Student: The target is an ArnR1-like winged helix-turn-helix domain-containing protein from unclassified Lentisphaerota, possibly just one domain of it: MVRGRDKSSSEWPPLPTRPTDAGGGGGAISAERLFQEQVAQLNETHFLVLLWAAQGEDRRIRYNITNVFDDLKSAGVTRTKQTAVAAVDALHVLRFVTVREEGNRKNIYITRYGAKALEALVVGGAFTSRRSAFVEGQ

The starting binder is a nanobody, numbered sequentially along its chain: QVQLQESGGGLVEAGGSLRLSCLGSGLTPSVAFIGWFRQAPGKEREFVASISYTGEYTNYADSVKGRFTISRDNAKNTVYLQMSSLKPEDTAVYYCAGRRIGLSDVWGQGTQVTVSS

Computed backbone of the complex, before any changes:
């Protein structure tokens, strides 16, 4: 019989439902409202791209569009490169990632705005993390 | 890899103040929260305070609300715990911890805080 020793979520209090701030949500049209609406449009694919790009940076691993596709396919999220490219392109347009040509590869980096988006998605709890075979295998 | 190092512990008189620091290496948005926990002799480790990567989300245990303030400076990769109005009951080893998305927590080695009467 094997017993788990994962206590990470049990030691932490429940995640907060709203940011700690003095102002709360903005009016009908505000920068914060726009941001929340943009985050609400993100799906599991976008969430995983943000997460894996951040994890790649944890390990100082360059993470490119081909790595994104391979990981999404390995996780069973998509079978097409078009879906991976579209997800990266959407995050790039929103300025949640940057794409840099480094050597002969286009590497993906999470931005400050992307970090805020990833945090909002984590707090919202709509998506479960999945392992990146590429990042974990390095 | 993500590594955490606490500093700033020591001996302080009741009613005094102390600031703990948690220096992190490899802190990225995948470390969603940094928190402080404490463990007094013979007691279970308990949550004290946490702060999200952006600083927008903070949380405090009821026993420290109004006395402790958590903050972070991402340019310095450091999370602070400002402790004020310290009581003998605050005596403990204080640990910095990182909650990683989809991975196990990362823990520092701890720093001793002793509050004398």
């Amino acid at each position: 019989m094997v017993r788990g020793r994962d206590k990470s979520s049990s030691e932490w209090p429940p995640l907060p439902t709203r940011p700690t701030d003095a102002g709360g949500g903005g009016g009908a049209i505000s920068a914060e409202r726009l941001f929340q609406e943009q985050v609400a449009q993100l799906n599991e694919t976008h969430f995983l791209v943000l997460l894996w790009a951040a994890q790649g940076e944890d390990r100082r691993i360059r993470y490119n569009i081909t790595n994104v596709f391979d990981d999404l396919k390995s996780a069973g999220v998509t079978r097409t490169k078009q879906t991976a490219v579209a997800a990266v392109d959407a995050l790039h347009v929103l300025r949640f990632v940057t794409v840099r040509e480094e050597g002969n590869r286009k590497n993906i980096y999470i931005t400050r705005y992307g970090a805020k988006a990833l945090e909002a998605l984590v707090v919202g709890g709509a998506f479960t993390s999945r392992r990146s075979a590429f990042v974990e295998g390095q | 890899q993500v590594q955490l190092q606490e500093s700033g512990g020591g001996l302080v008189e009741a009613g005094g103040s102390l600031r703990l620091s948690c220096l992190g290496s490899g802190l990225t948005p995948s470390v969603a929260f940094i928190g402080w926990f404490r463990q007094a002799p013979g007691k279970e480790r308990e949550f004290v305070a946490s702060i999200s990567y952006t600083g927008e989300y903070t949380n405090y245990a009821d026993s420290v609300k109004g006395r402790f303030t958590i903050s972070r400076d991402n340019a310095k990769n450091t999370v602070y715990l400002q402790m004020s109005s310290l009581k003998p009951e605050d005596t403990a080893v204080y640990y910095c911890a990182g909650r990683r998305i989809g991975l196990s927590d990362v823990w520092g080695q701890g720093t001793q805080v002793t509050v004398s009467s």

Where does it sit?

Tutor: It spans two parts of the target: a loop from E11 to T20, and helical surfaces around A54, D58 and A115 to V123. Target W12 lies among several binder side chains, while CDR2 hydrogen-bonds to target E119. All structures here are computed, and each effect comes from comparing predicted interfaces, with nothing measured.

Student: With that design as the baseline, would a variant carrying T54→D and N59→F in CDR2 bind better?

Tutor: Probably not; it is predicted to fall short. F59 reaches target P16, but D54 loses threonine's side-chain hydrogen bond to target E119 and its contact with K116. It also puts a negative charge beside E119, a plausible penalty.

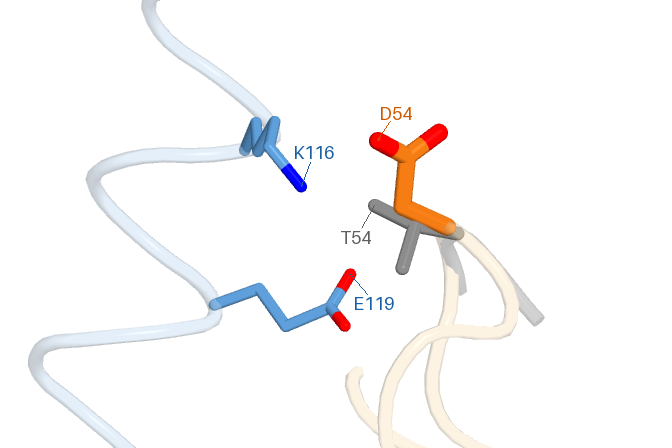
T54→D near target K116 and E119, with the old side chain gray, the new one orange and target residues blue. Each close-up shows one of several predicted models, with close polar atoms joined by dashes; the discussion ignores those that don't recur across predictions.

Student: Would you expect P29→S in CDR1 with Y57→S in CDR2 to destabilise the complex?

Tutor: Yes, the predicted loss is large. P29 rests against target A54, I110 and A115, while Y57 covers P16, R18, P19, E119 and V123. Serines offer much less nonpolar surface, though the variant has no reliable placement to confirm that explanation.

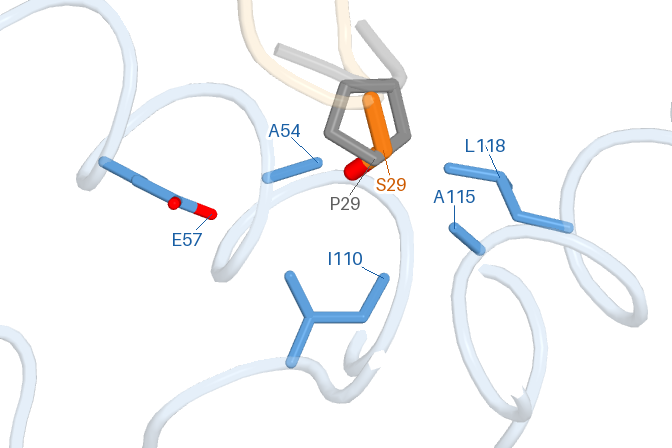
P29→S with target A54, I110 and A115.

Student: Does F33→I in CDR1, together with N59→E, leave binding better or worse?

Tutor: Far worse, by prediction. F33 lies against target W12 and L15, whereas N59 only grazes P13 and P14. Branched isoleucine may fit poorly where the flat ring sits, but the variant's position is too uncertain to tell.

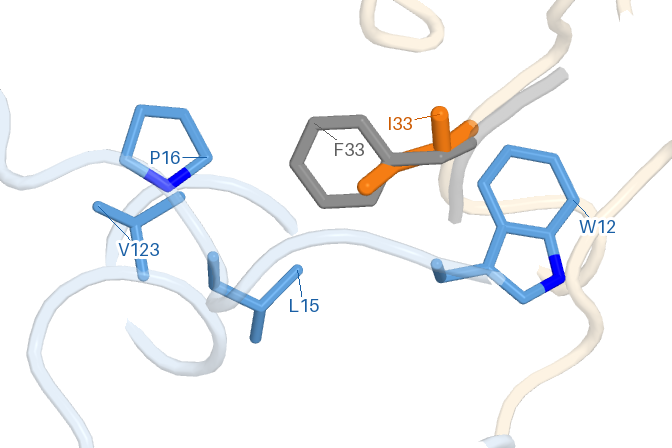
F33→I with target W12, L15, P16 and V123.

Student: Is binding enhanced by F33→L with Y57→G?

Tutor: No, it is expected to be diminished. Leucine keeps position 33 nonpolar, but glycine removes the ring bridging the target's loop and helix. That could be costly, though no dependable structure emerges to separate the two effects.

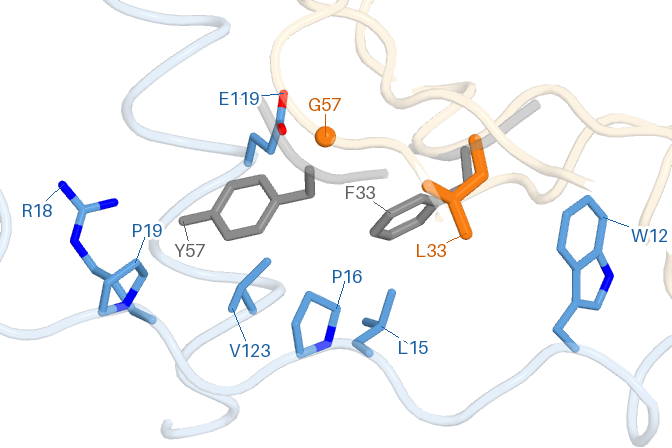
Y57→G and F33→L with target W12, L15, P16, P19 and V123.

Student: Do S52→T in CDR2 and D105→T in CDR3 impair binding?

Tutor: Yes, the model has it impaired. Both threonines keep the original hydrogen bonds, to target E119 and W12 respectively, so the local contacts don't explain it. Farther away, binder T28 loses its bonds to target A54 and D58, perhaps reflecting a shift of the binder.

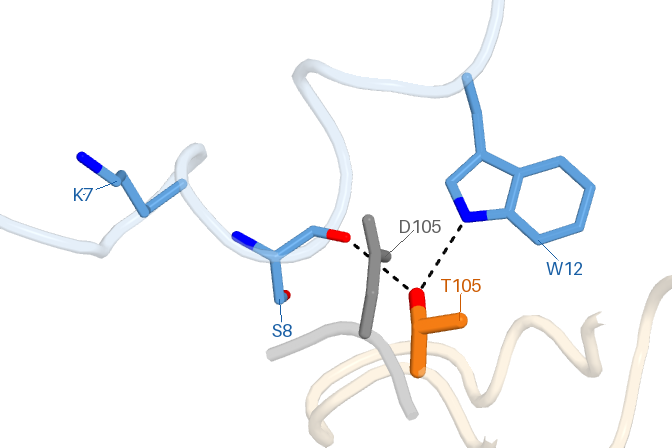
D105→T with target K7, S8 and W12.

Student: If a variant with P29→K and, in CDR3, R99→S were built, would it beat the baseline?

Tutor: Probably not; weaker binding is predicted. Lysine brings charge to a largely nonpolar target patch, and serine may be too short to replace R99 against target W12. Both are inferences, since the model cannot place this variant convincingly.

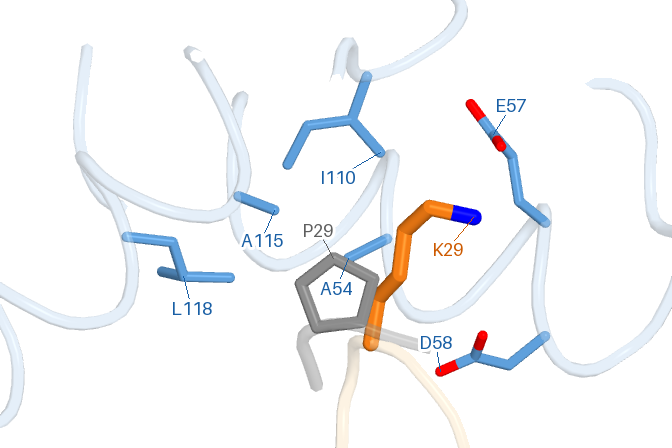
P29→K with target A54, I110, A115 and L118.

Student: Would F33→Y with G35→F, both in CDR1, destabilise the complex?

Tutor: Yes, most likely by a lot. Binder F33 and G35 both neighbour target W12, so an added hydroxyl and a whole new ring may crowd it. There is no trustworthy pose to check.

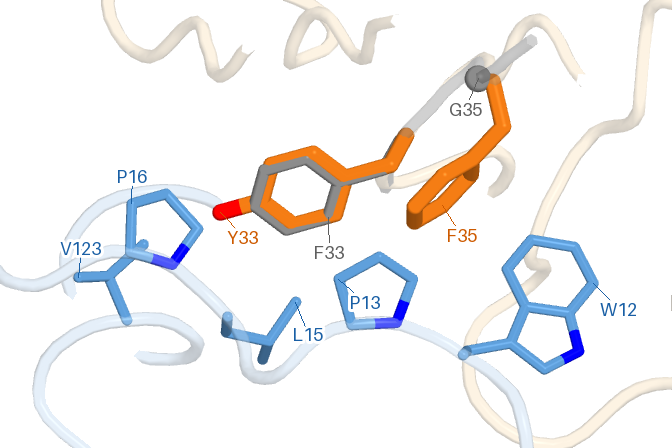
F33→Y and G35→F with target W12, P13 and L15.

Student: Tell me whether Y53→V in CDR2 with D105→E leaves binding better or worse.

Tutor: Much worse, as computed. Valine removes the ring that meets target A115, and glutamate lengthens the side chain that hydrogen-bonds to target W12. Either might disturb the fit, but the new contacts are unresolved.

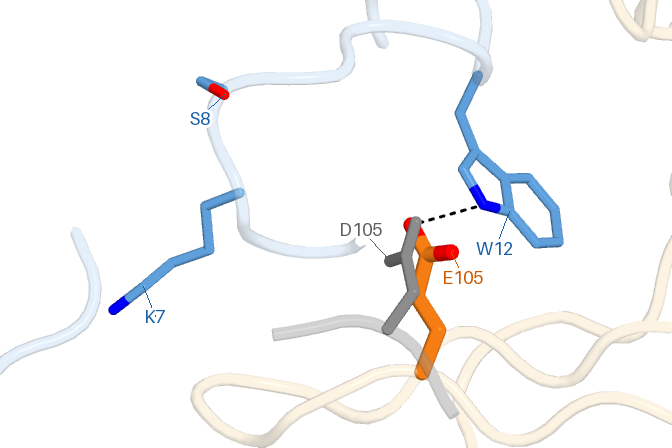
D105→E with target K7, S8 and W12.

Student: Is binding enhanced by T28→S and I34→L in CDR1?

Tutor: No, predicted binding is essentially unaltered. Serine keeps the hydrogen bonds to target D58 and the backbone of A54, suggesting that threonine's methyl is dispensable. Residue 34 only brushes target W12 either way. The starting design remains the baseline.

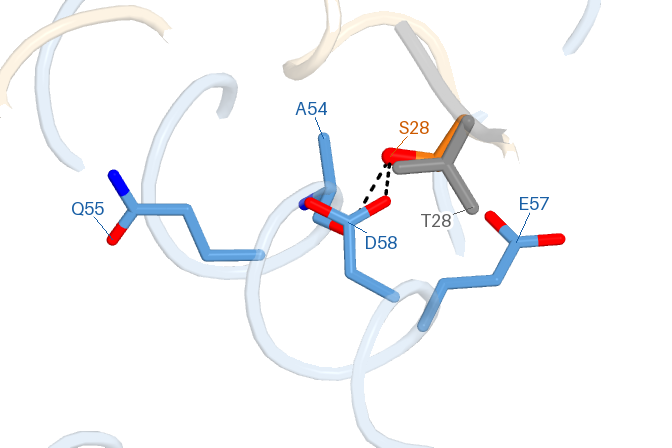
T28→S with target A54, E57 and D58.

Student: Does T54→H, paired with I101→S in CDR3, impair binding?

Tutor: Yes, it is expected to. H54 still hydrogen-bonds to target E119. S101 keeps the backbone bond to target Q55 but gives up isoleucine's contacts with L51, L118 and V122. Uncovering that hydrophobic patch is a plausible cause, though binder T28 also loses its bonds.

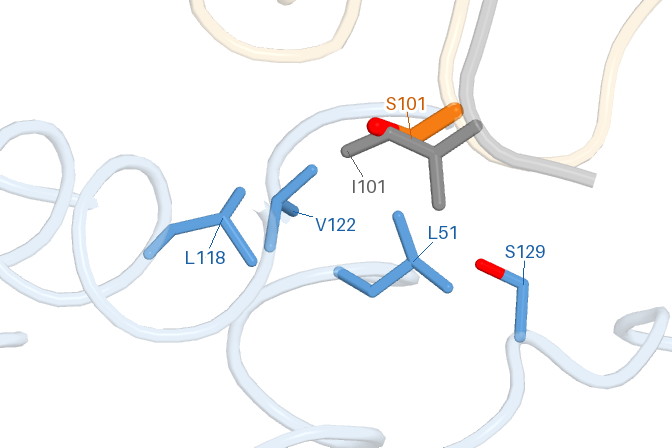
I101→S with target L51, L118 and V122.

Student: Would a variant with R99→L and L103→Y in CDR3 outdo the baseline?

Tutor: Most likely, yes, and it becomes the new baseline. L99 keeps the contact with target W12 without arginine's charge. Where L103 hardly reaches the target, Y103 lies against R131 and E136 and hydrogen-bonds to E136. The backbone of binder G102 also bonds to R131. This added foothold may explain the gain, although the two mutations aren't separated.

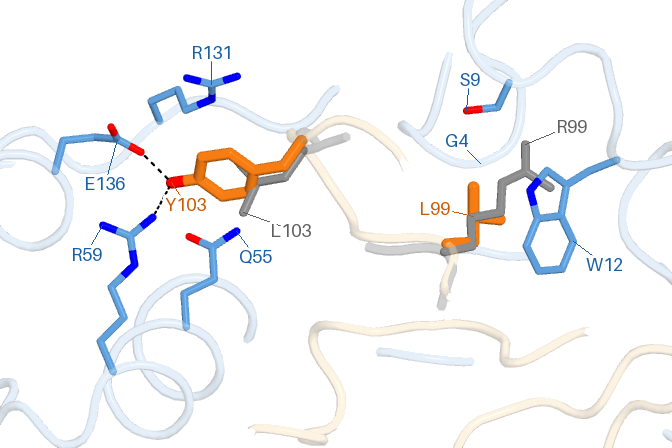
L103→Y and R99→L with target W12, R131 and E136.

Student: Would you expect F33→M with Y53→F to destabilise that complex?

Tutor: No, stability likely stays the same, and the baseline stands. M33 keeps target W12, L15 and P16, though it loses V123. Its flexible chain may adapt where isoleucine, leucine or tyrosine might not. F53 retains the contact with target A115 and the backbone bond to E119, so the hydroxyl seems unnecessary.

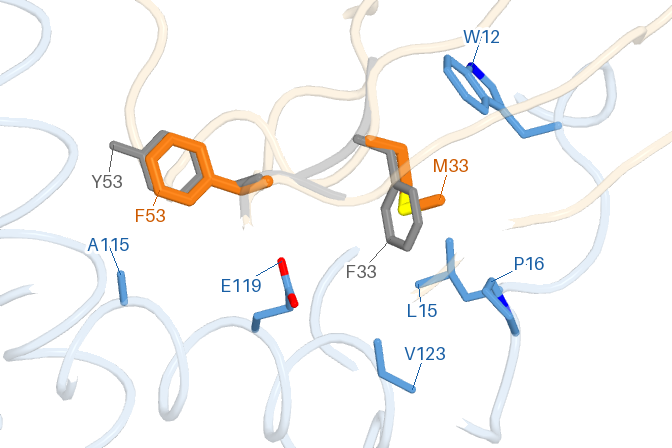
F33→M and Y53→F with target W12, L15, A115 and E119.

Student: Do L99→R and Y103→T leave binding better or worse than the baseline?

Tutor: Worse, the prediction says. The restored arginine still meets target W12, but T103 has no lasting target contact, and binder G102 loses its bond to R131. That fits a role for tyrosine's reach, though residue 99 may contribute too.

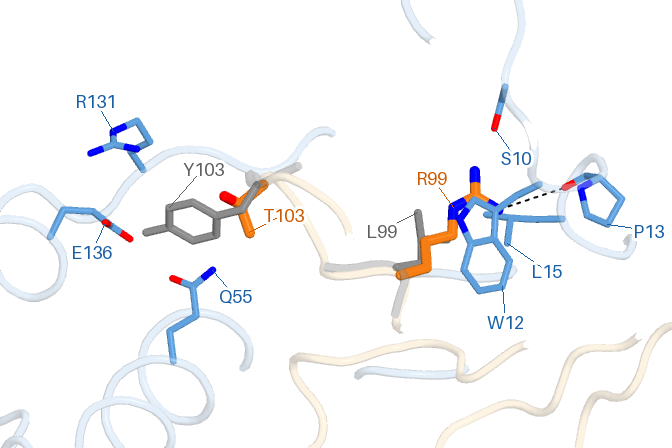
L99→R and Y103→T with target W12, R131 and E136.

Student: Is binding enhanced by A97→F and R100→Y in CDR3?

Tutor: No, it is predicted to be sharply diminished. In the baseline, A97 only skims target W12, and R100 skims target R3. A ring at 97 might crowd W12, but without a credible pose the cause stays open.

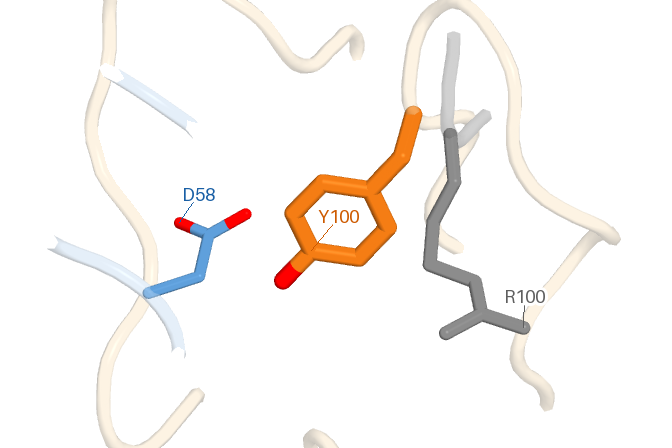
R100→Y near target D58, with the variant laid onto the earlier design's pose.

Student: Does A32→I in CDR1 with Y103→E impair binding?

Tutor: Yes, modelled binding is impaired. I32 gains contact with target L118, E119 and V122, and E103 forms a salt bridge with target R59. However, E103 sits near the acidic D58 and E136, and both tyrosine's contacts and binder G102's bond to R131 disappear. Repulsion and lost packing may outweigh the gains.

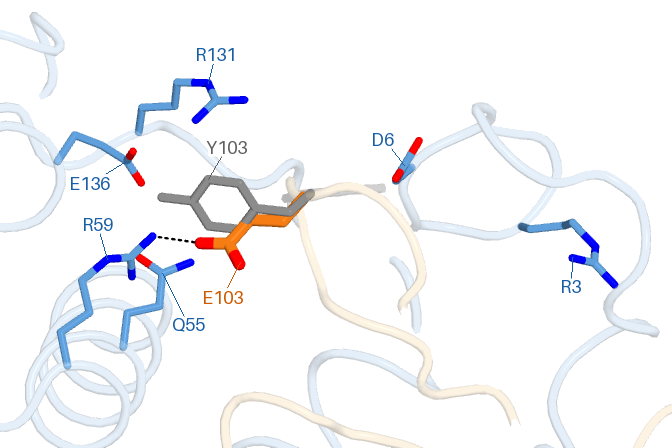
Y103→E with target R59, R131 and E136.

Student: Would G26→M with P29→V in CDR1 beat the baseline?

Tutor: Most likely, yes, so both are carried forward. M26 settles against target D58, which glycine hardly contacts. V29 keeps target A115 and trades A54 and I110 for L118. Unlike serine or lysine, valine keeps this position hydrophobic, which probably suits the patch, but either mutation could supply the gain.

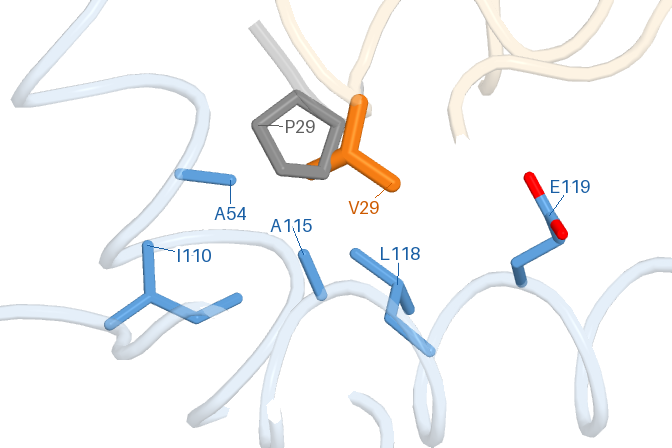
P29→V with target A54, I110, A115 and L118.

Student: Which design is best overall?

Tutor: The one combining G26→M, P29→V, R99→L and L103→Y. Its predicted binding is far better than the starting design's, with moderate confidence in the interface. Its sequence is: QVQLQESGGGLVEAGGSLRLSCLGSMLTVSVAFIGWFRQAPGKEREFVASISYTGEYTNYADSVKGRFTISRDNAKNTVYLQMSSLKPEDTAVYYCAGLRIGYSDVWGQGTQVTVSS

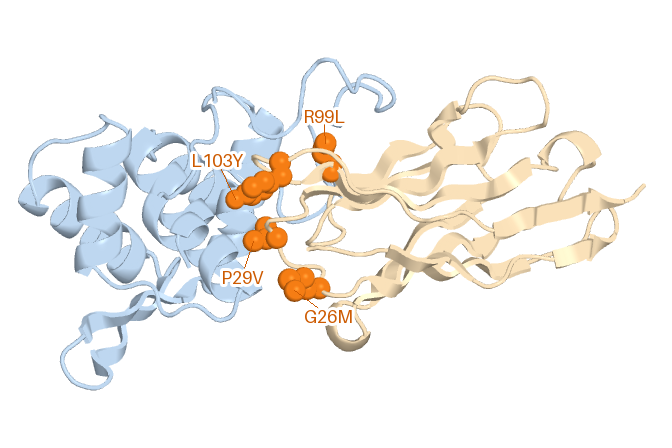
The whole final complex, with the target pale blue, the binder pale orange and side chains that differ from the start as orange spheres.

Student: So what does this target want from a binder?

Tutor: Since the mutations come in pairs, single-position preferences are inferences. The predictions favor a snug setting for target W12: phenylalanine or methionine at binder position 33, leucine at 99, aspartate at 105 and small residues at 35 and 97. They favor nonpolar side chains at 29 and 101 against the target helices, methionine at 26, and rings at 53 and 57. Tyrosine at 103 extends the interface to target R131 and E136.

The favored polar contacts are small hydroxyl side chains, with binder S52 and T54 facing target E119 and serine or threonine at 28 facing target D58. The predictions argue against acidic residues at 54 or 103, new bulk crowding target W12, and trading the side chains at 29, 57 or 101 for small polar ones.